Scientist: The target is general stress protein CsbD from Hyphomicrobiaceae: MTDNAQAQKNTQTNTASPSGMRGEIEQKWGKFSHQEIRALKDNADLVSQVQSKYSLDHEEAKREVDAFANGRQL

The starting antibody Fv, numbered sequentially along each chain, is: VH: QVQLVQSGAEVKKPGASVKVSCKASGYTFTSYAMHWVRQAPGQGLEWMGETSSNPDTTTYNEKFKGKATMTRDTSTSTAYMELSSLRSEDTAVYYCTIKDGDAGGFAYWGQGTLVTVSS VL: DIVMTQTPLSLSVTPGQPASISCRSSQSLEDPDLSIGLEWYLQKPGQSPKLLIYKVSNRASGVPDRFSGSGSGTGFTLKISRVEAEDVGVYYCFQDSHDPYTFGGGTKLEIK

The predicted pose of the binder on its target:
Amino acid sequence: MTDNAQAQKNTQTNTASPSGMRGEIEQKWGKFSHQEIRALKDNADLVSQVQSKYSLDHEEAKREVDAFANGRQL
Amino acid sequence: QVQLVQSGAEVKKPGASVKVSCKASGYTFTSYAMHWVRQAPGQGLEWMGETSSNPDTTTYNEKFKGKATMTRDTSTSTAYMELSSLRSEDTAVYYCTIKDGDAGGFAYWGQGTLVTVSS
Amino acid sequence: DIVMTQTPLSLSVTPGQPASISCRSSQSLEDPDLSIGLEWYLQKPGQSPKLLIYKVSNRASGVPDRFSGSGSGTGFTLKISRVEAEDVGVYYCFQDSHDPYTFGGGTKLEIK
């Protein structure tokens, strides 16, 4: 994990590694199918897809994803 | 009220092609991938693939690569599946459906399009 | 491809009696991050399939509580606590834990 966390924050939550994130995405954003979650490449891709699936503008989608990720990277 | 309305039944000769349409309404078309499922007469269901607007990708079940081409037209909220080089074993009902994690799975289905291939 | 094997292939049930349908996958459907993508569908004659159960044990909206699902790993079960005439049709299990997605071969339920 090379994430320098924007909050520098942490990467060390109980599930700090990216290995918990896809399950959390499934729980938070129900419009994603399993295939779509498995295919996500990085946080920017998540921003783009959340924007499209939820009809948000880029800044709003980015804020949602940044808060969700809490410094973690896919 | 999500609705998927498919084009009507087709009868084709071997070697021809057919293009089945699936017009969506009642939801934001780009929010969900469109999936295609076939059912040969008296047989079970087979997942054929899915096509998505973002990312703009199509994923095929390997069994149907080269047979099926799945496309979308976001301006008309319509998904298409074209079957080429038709053979008698392509005779089946073809369904479009969307998978919605909040509803739990394939919660919404088109009515099915019977494609009959006979000489 | 994951093979989904259903048993029995058909069953005939007296109204009011329970029924149980088994589905076995050729590989584990467990995933370290995602929920198990095991679903059950009912297809009545002449109709499109209808979602009954998702994520192994969750009932879809509008599905009566006499339907329940269970299982893990490679073994899954759909149970109907009291079969009614409207339950007649073919039941399919389905998995989306591995690509490509696959359905079971189906189990036909009939009323005696």

Colleague: All structures and changes in binding here are predictions, not measurements.

Scientist: What would you expect from light-chain L34D with Y101G?

Colleague: Expect much weaker binding. Light-chain Leu34 rests against target Arg22, Glu26, His34 and Ile37, while Tyr101 hydrogen-bonds to the backbone of target Gln35. The variant has no reliable pose, and neither substitution can be blamed alone.

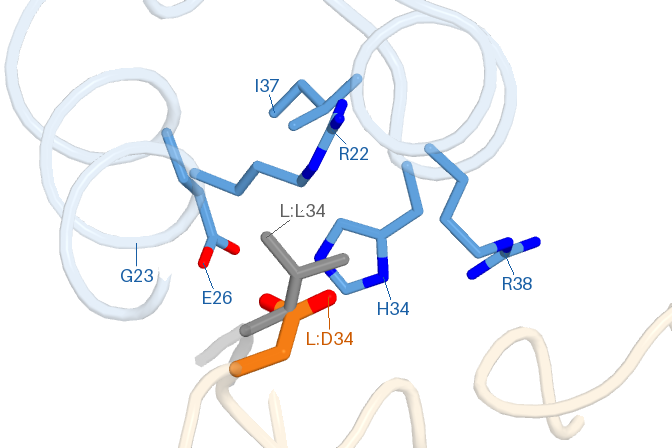
Light-chain L34D is overlaid on the earlier pose near target Arg22, Glu26, His34 and Ile37, with the old side chain gray, the new one orange and target residues blue. Each close-up shows one of several predicted models, with close polar atoms joined by dashes; the discussion ignores those that don't recur across predictions.

Scientist: Do heavy-chain Y32N and S52N with light-chain S35Y and H98R weaken or strengthen the association?

Colleague: They are predicted to weaken it. Light-chain Ser35 hydrogen-bonds to target Glu26, where tyrosine may be too bulky, and heavy-chain Tyr32 lies against target Lys31. The new contacts are too uncertain to describe.

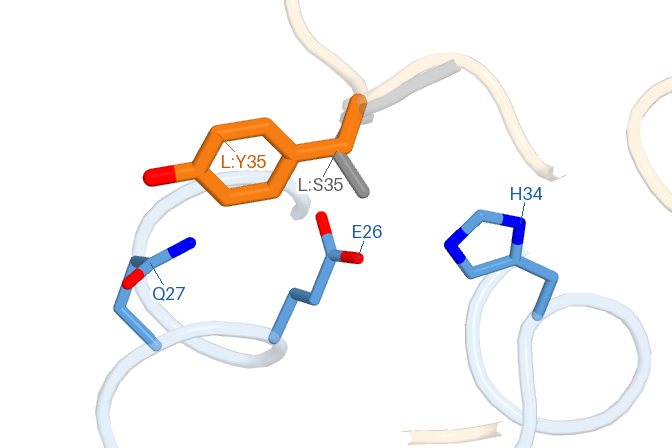
Light-chain S35Y is overlaid on the earlier pose near target Glu26, Gln27 and His34.

Scientist: What does heavy-chain N54H do alongside light-chain L34R, D96G and Y101F?

Colleague: Predicted binding falls sharply. Heavy-chain Asn54 and light-chain Asp96 hydrogen-bond to target Ser48 and His34 respectively, so several contacting side chains change along with light-chain Leu34. Without a dependable pose, the cause stays open.

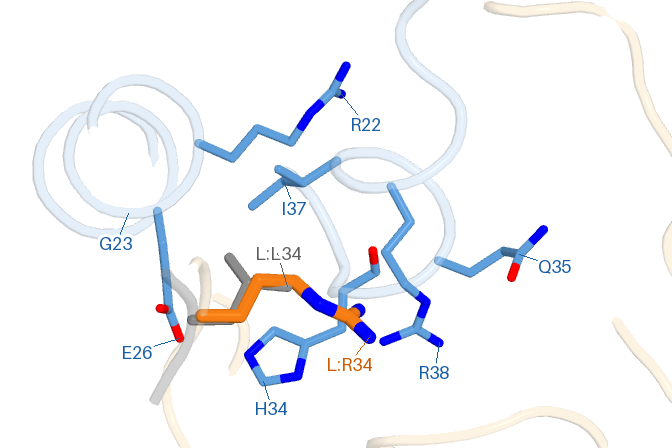
Light-chain L34R is overlaid on the earlier pose near target Arg22, Glu26 and His34.

Scientist: What would you expect from light-chain Y101D?

Colleague: Expect stronger binding, probably. The tyrosine's hydrogen bond to the backbone of target Gln35 goes, and aspartate only grazes that residue. A negative charge may suit nearby target Arg38, though the contacts don't explain the gain. This variant becomes the current lead.

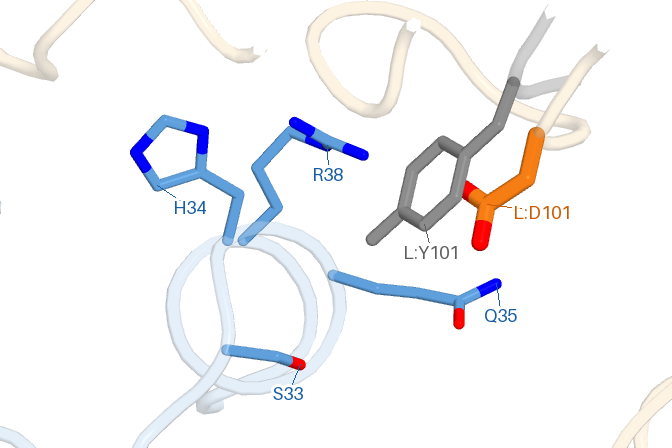
Light-chain Y101D is shown with target His34, Gln35 and Arg38.

Scientist: Do heavy-chain F106L and A107G weaken or strengthen binding?

Colleague: They weaken it greatly in the prediction. Neither position steadily touches the target before or after, yet heavy-chain Asp102 loses its packing against target Gly30. The pair may alter the shape of CDR-H3.

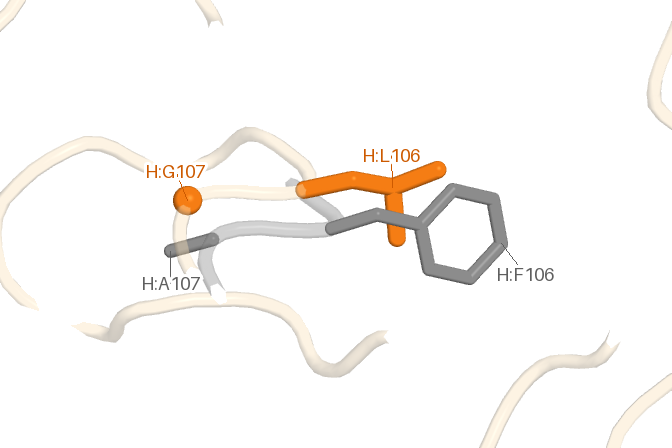
Heavy-chain F106L and A107G are shown with no target residue close enough to draw.

Scientist: What does light-chain L34V do to binding?

Colleague: It weakens predicted binding. Valine still meets target Arg22 and His34 but loses Glu26 and Ile37, suggesting that leucine's extra reach matters. Heavy-chain Glu50 also loses a hydrogen bond to target Gln35.

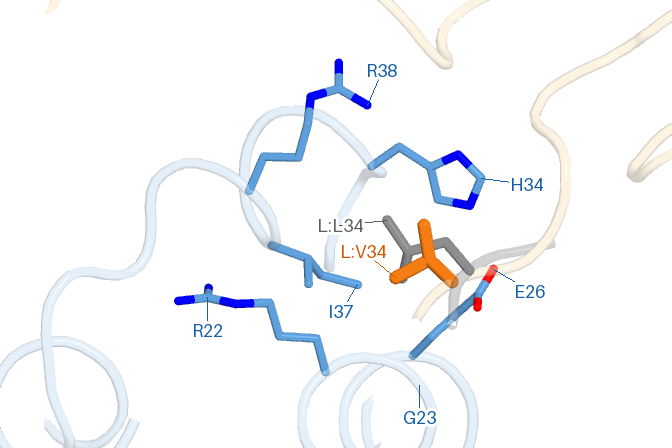
Light-chain L34V is shown with target Arg22, Glu26, His34 and Ile37.

Scientist: What would you expect from heavy-chain F106L with light-chain E30L?

Colleague: Expect weaker binding, likely. Neither the old nor the new residues make lasting contact with the target, so the contacts offer no explanation.

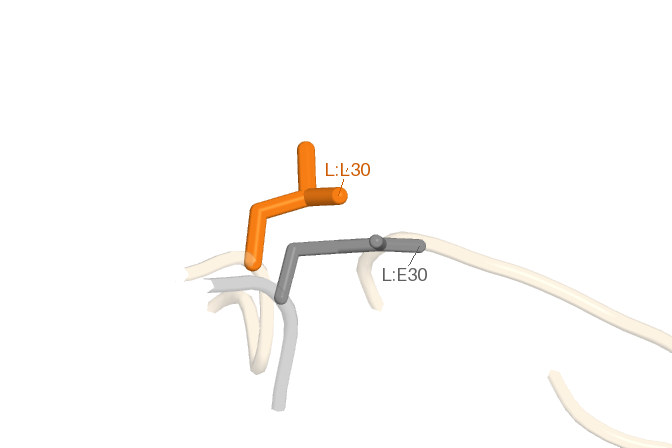
Light-chain E30L is shown with no target residue in drawing range.

Scientist: Do light-chain D33E and D101R weaken or strengthen the association?

Colleague: They weaken it, as modelled. Light-chain position 33 trades target Gly20 for Ser19 and Arg22, and Arg101 settles against target Gln35. Light-chain Asp31 gains a salt bridge to target Arg38, but light-chain Asp96 loses its hydrogen bond and packing with target His34, which may outweigh the gains.

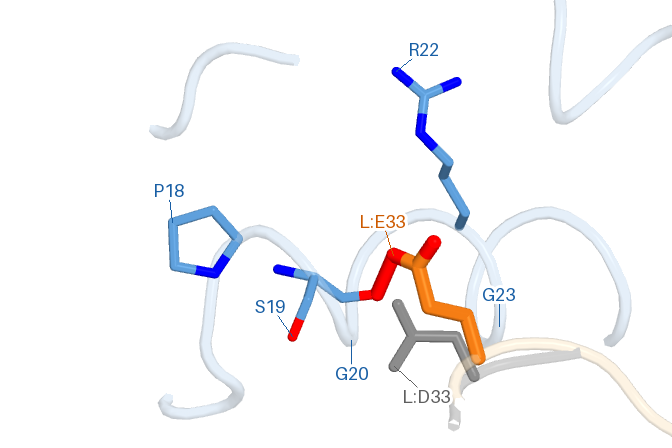
Light-chain D33E is shown with target Ser19, Gly20 and Arg22.

Scientist: What does light-chain D99N do?

Colleague: It lowers predicted affinity. Aspartate forms a salt bridge with target Arg38, whereas neutral asparagine merely brushes target Gln35. The two are similar in size, so charge is the likely difference.

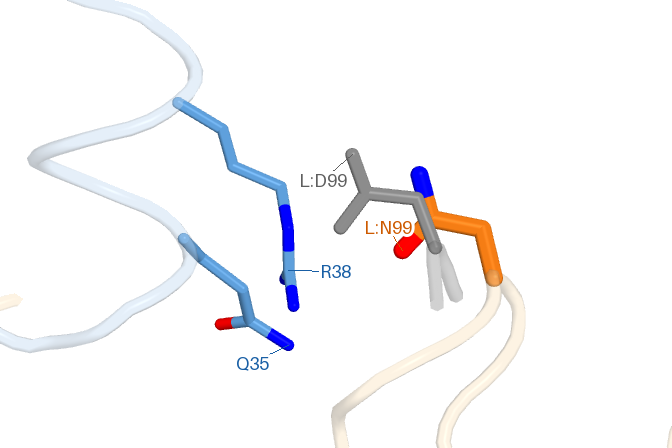
Light-chain D99N is shown with target Gln35 and Arg38.

Scientist: What would you expect from heavy-chain K99G, D102T and F106L with light-chain E30L?

Colleague: Expect stronger binding, probably. Heavy-chain position 99 releases target Ser33, and 102 releases target Gly30 and Lys31. Meanwhile heavy-chain Thr30 gains packing and a hydrogen bond with target Ser52, and heavy-chain Ser31 meets target Lys31. Since F106L with E30L does worse by itself, K99G, D102T or both presumably help, perhaps by letting CDR-H1 settle closer. All four enter the current lead.

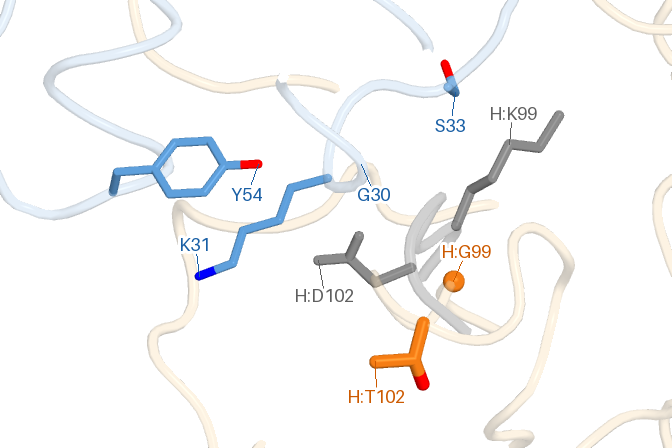
Heavy-chain D102T and K99G are shown with target Gly30, Lys31 and Ser33.

Scientist: Do heavy-chain S31W and Y32D weaken or strengthen binding?

Colleague: They weaken computed binding considerably. The aspartate adds a salt bridge to target Lys31, but tryptophan lacks serine's side-chain hydrogen bond to the backbone of target Lys53, and heavy-chain Thr30 loses target Ser52. The large ring may crowd this loop.

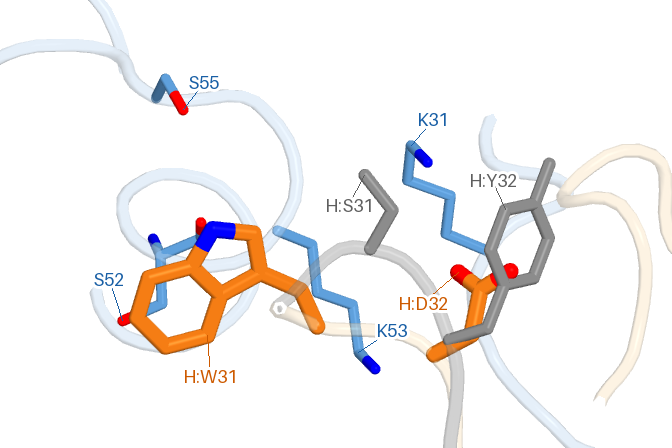
Heavy-chain S31W and Y32D are shown with target Lys31, Ser52 and Lys53.

Scientist: What does heavy-chain Y32Q do with light-chain D33N, D96Y and D99E?

Colleague: Predicted binding becomes far weaker. In the current lead, those light-chain aspartates engage target Gly20, His34 and Arg38, and heavy-chain Tyr32 meets target Lys31. The variant cannot be placed reliably, so disruption of that network is only a guess.

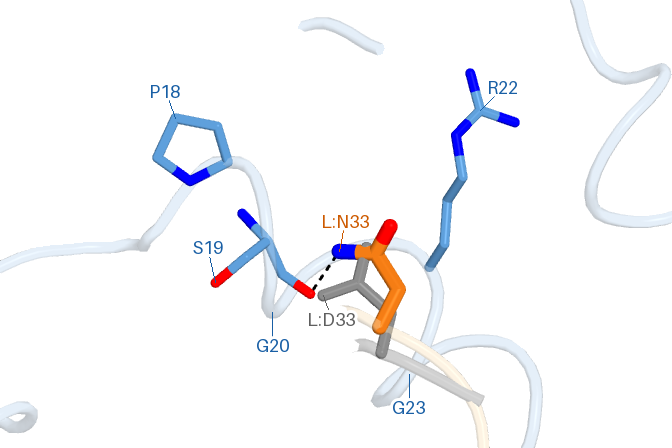
Light-chain D33N is shown with target Ser19, Gly20 and Arg22.

Scientist: What would you expect from heavy-chain S31E, S52Y and P55L with light-chain D33E?

Colleague: Expect weaker binding, likely. Heavy-chain Glu31 gains a salt bridge to target Lys31, and light-chain Glu33 bonds to the target backbone at Ser19, Met21 and Arg22. However, the replaced serines' side-chain hydrogen bonds to target Lys53 and Glu36 vanish, and heavy-chain Asn54 loses contacts with target Ser48 and Gln49. The additions apparently don't compensate.

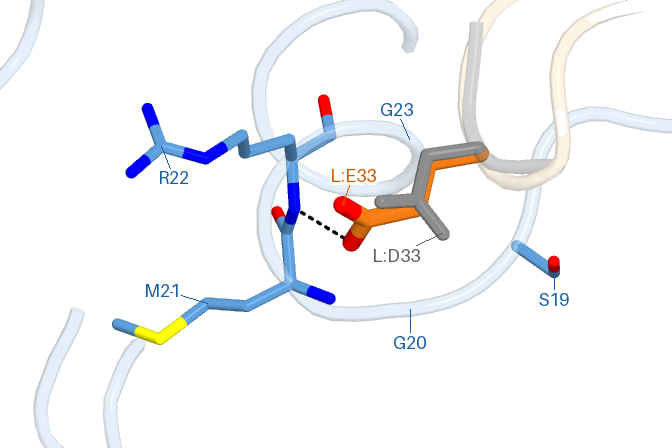
Light-chain D33E is shown with target Ser19, Gly20, Met21 and Arg22.

Scientist: Does heavy-chain A33M with light-chain D99N weaken or strengthen the association?

Colleague: It is predicted to weaken it greatly. Methionine presses against target Glu36, which alanine hardly reaches, and the binder shifts, separating heavy-chain Thr30 from target Ser52. Light-chain position 99 again loses its salt bridge to target Arg38, so both substitutions may contribute.

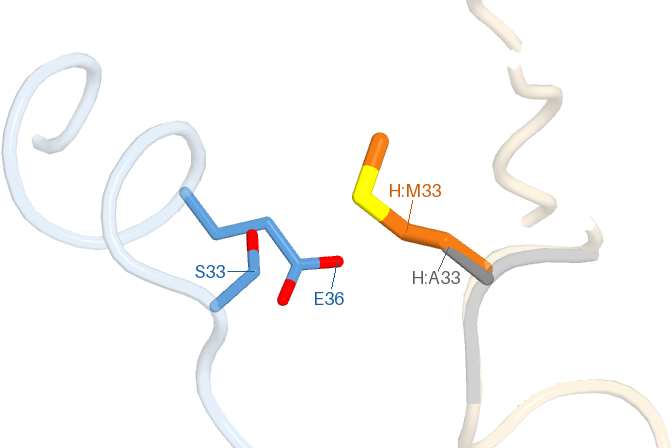
Heavy-chain A33M is shown with target Ser33 and Glu36.

Scientist: What does heavy-chain A33K do?

Colleague: It sharply weakens modelled binding. Lysine hydrogen-bonds to target Gln35 and lies against Glu36, but the pose moves, and heavy-chain Thr30 and Glu50 lose hydrogen bonds to target Ser52 and Ser33 respectively. As with methionine, there seems to be too little room, even for a complementary charge.

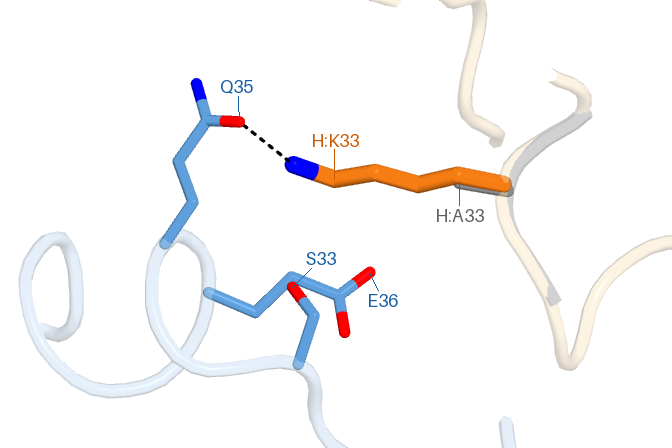
Heavy-chain A33K is shown with target Ser33, Gln35 and Glu36.

Scientist: What would you expect from heavy-chain N54I with G99F?

Colleague: Expect weaker binding, likely. Phenylalanine reaches target Phe32 and Ser33, which glycine doesn't, but isoleucine gives up asparagine's hydrogen bond to target Ser48 and rests only on target Gln49. Losing that polar anchor may be the larger effect.

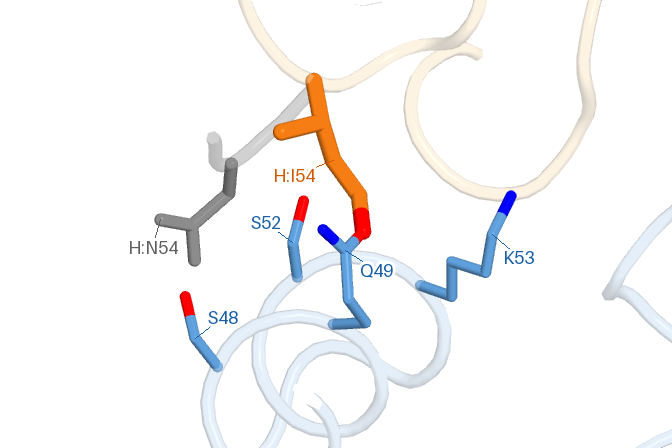
Heavy-chain N54I is shown with target Ser48, Gln49 and Ser52.

Scientist: Do heavy-chain S52E and G101V weaken or strengthen binding?

Colleague: They weaken predicted binding severely. Serine's hydrogen bond to target Glu36 gives way to two neighbouring negative charges, valine leans on target Lys31, and the binder moves. Repulsion is a plausible cause, though valine may share the blame.

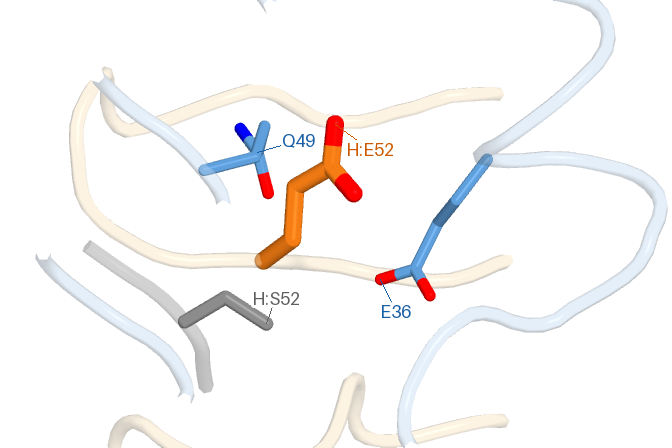
Heavy-chain S52E is shown with target Glu36 and Gln49.

Scientist: What does heavy-chain A103N with light-chain D101N do?

Colleague: It strengthens predicted binding. Where alanine has no stable contact, heavy-chain Asn103 nestles against target Glu26 and Gly30. Its amide hydrogen-bonds to the target backbone at Trp29, Gly30 and Phe32, and its own backbone pairs with target Gly30 and His34. Light-chain Asn101 only skims target Gln35 and Arg38, so the contacts point toward A103N, although no variant isolates it. Both are kept.

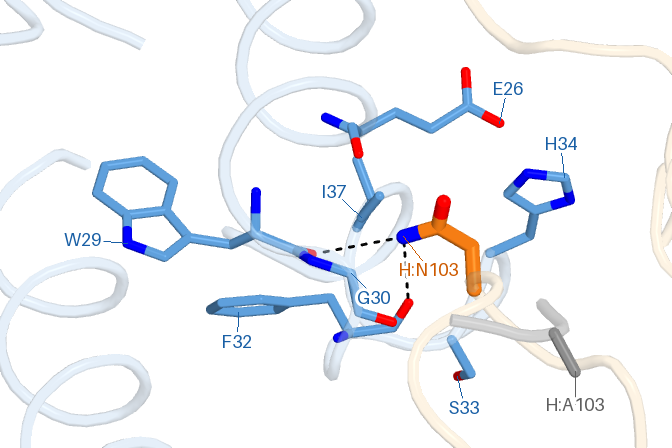
Heavy-chain A103N is shown with target Glu26, Trp29, Gly30, Phe32 and His34.

Scientist: Which design comes out best overall?

Colleague: That last variant, predicted to bind far better than the start, with a confidently modelled interface. It carries heavy-chain K99G, D102T, A103N and F106L, plus light-chain E30L and Y101N, reached through aspartate.

Its sequence is: VH: QVQLVQSGAEVKKPGASVKVSCKASGYTFTSYAMHWVRQAPGQGLEWMGETSSNPDTTTYNEKFKGKATMTRDTSTSTAYMELSSLRSEDTAVYYCTIGDGTNGGLAYWGQGTLVTVSS VL: DIVMTQTPLSLSVTPGQPASISCRSSQSLLDPDLSIGLEWYLQKPGQSPKLLIYKVSNRASGVPDRFSGSGSGTGFTLKISRVEAEDVGVYYCFQDSHDPNTFGGGTKLEIK

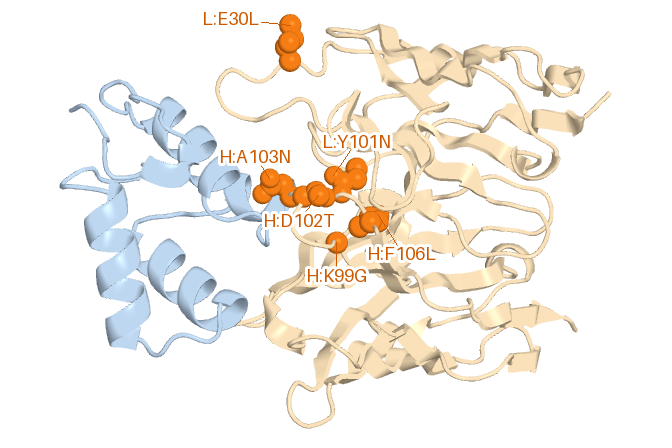
The final complex shows the target in pale blue, the binder in pale orange and side chains that differ from the start as orange spheres.

Scientist: So what does this target want from a binder?

Colleague: The predictions favor a mostly polar, closely fitted surface. On the light chain, they favor leucine's reach at 34 and a negative charge at 99 for target Arg38, both supported by single substitutions. Light-chain Ser35 and Lys55 hold target Glu26, and light-chain Asp96 holds target His34.

On the heavy chain, they favor small side chains at 31, 33 and 52, with Thr30 against target Ser52 and Tyr32 against target Lys31. Asparagines at heavy-chain 54 and 103 supply hydrogen bonds to the target backbone. Apart from position 33, these preferences rest on contacts and combined substitutions.

They disfavor long side chains at heavy-chain 33 and, less certainly, a bulky ring at 31 or an acid at 52 facing target Glu36. Variants that gain a salt bridge while breaking existing hydrogen bonds are repeatedly predicted to bind more weakly.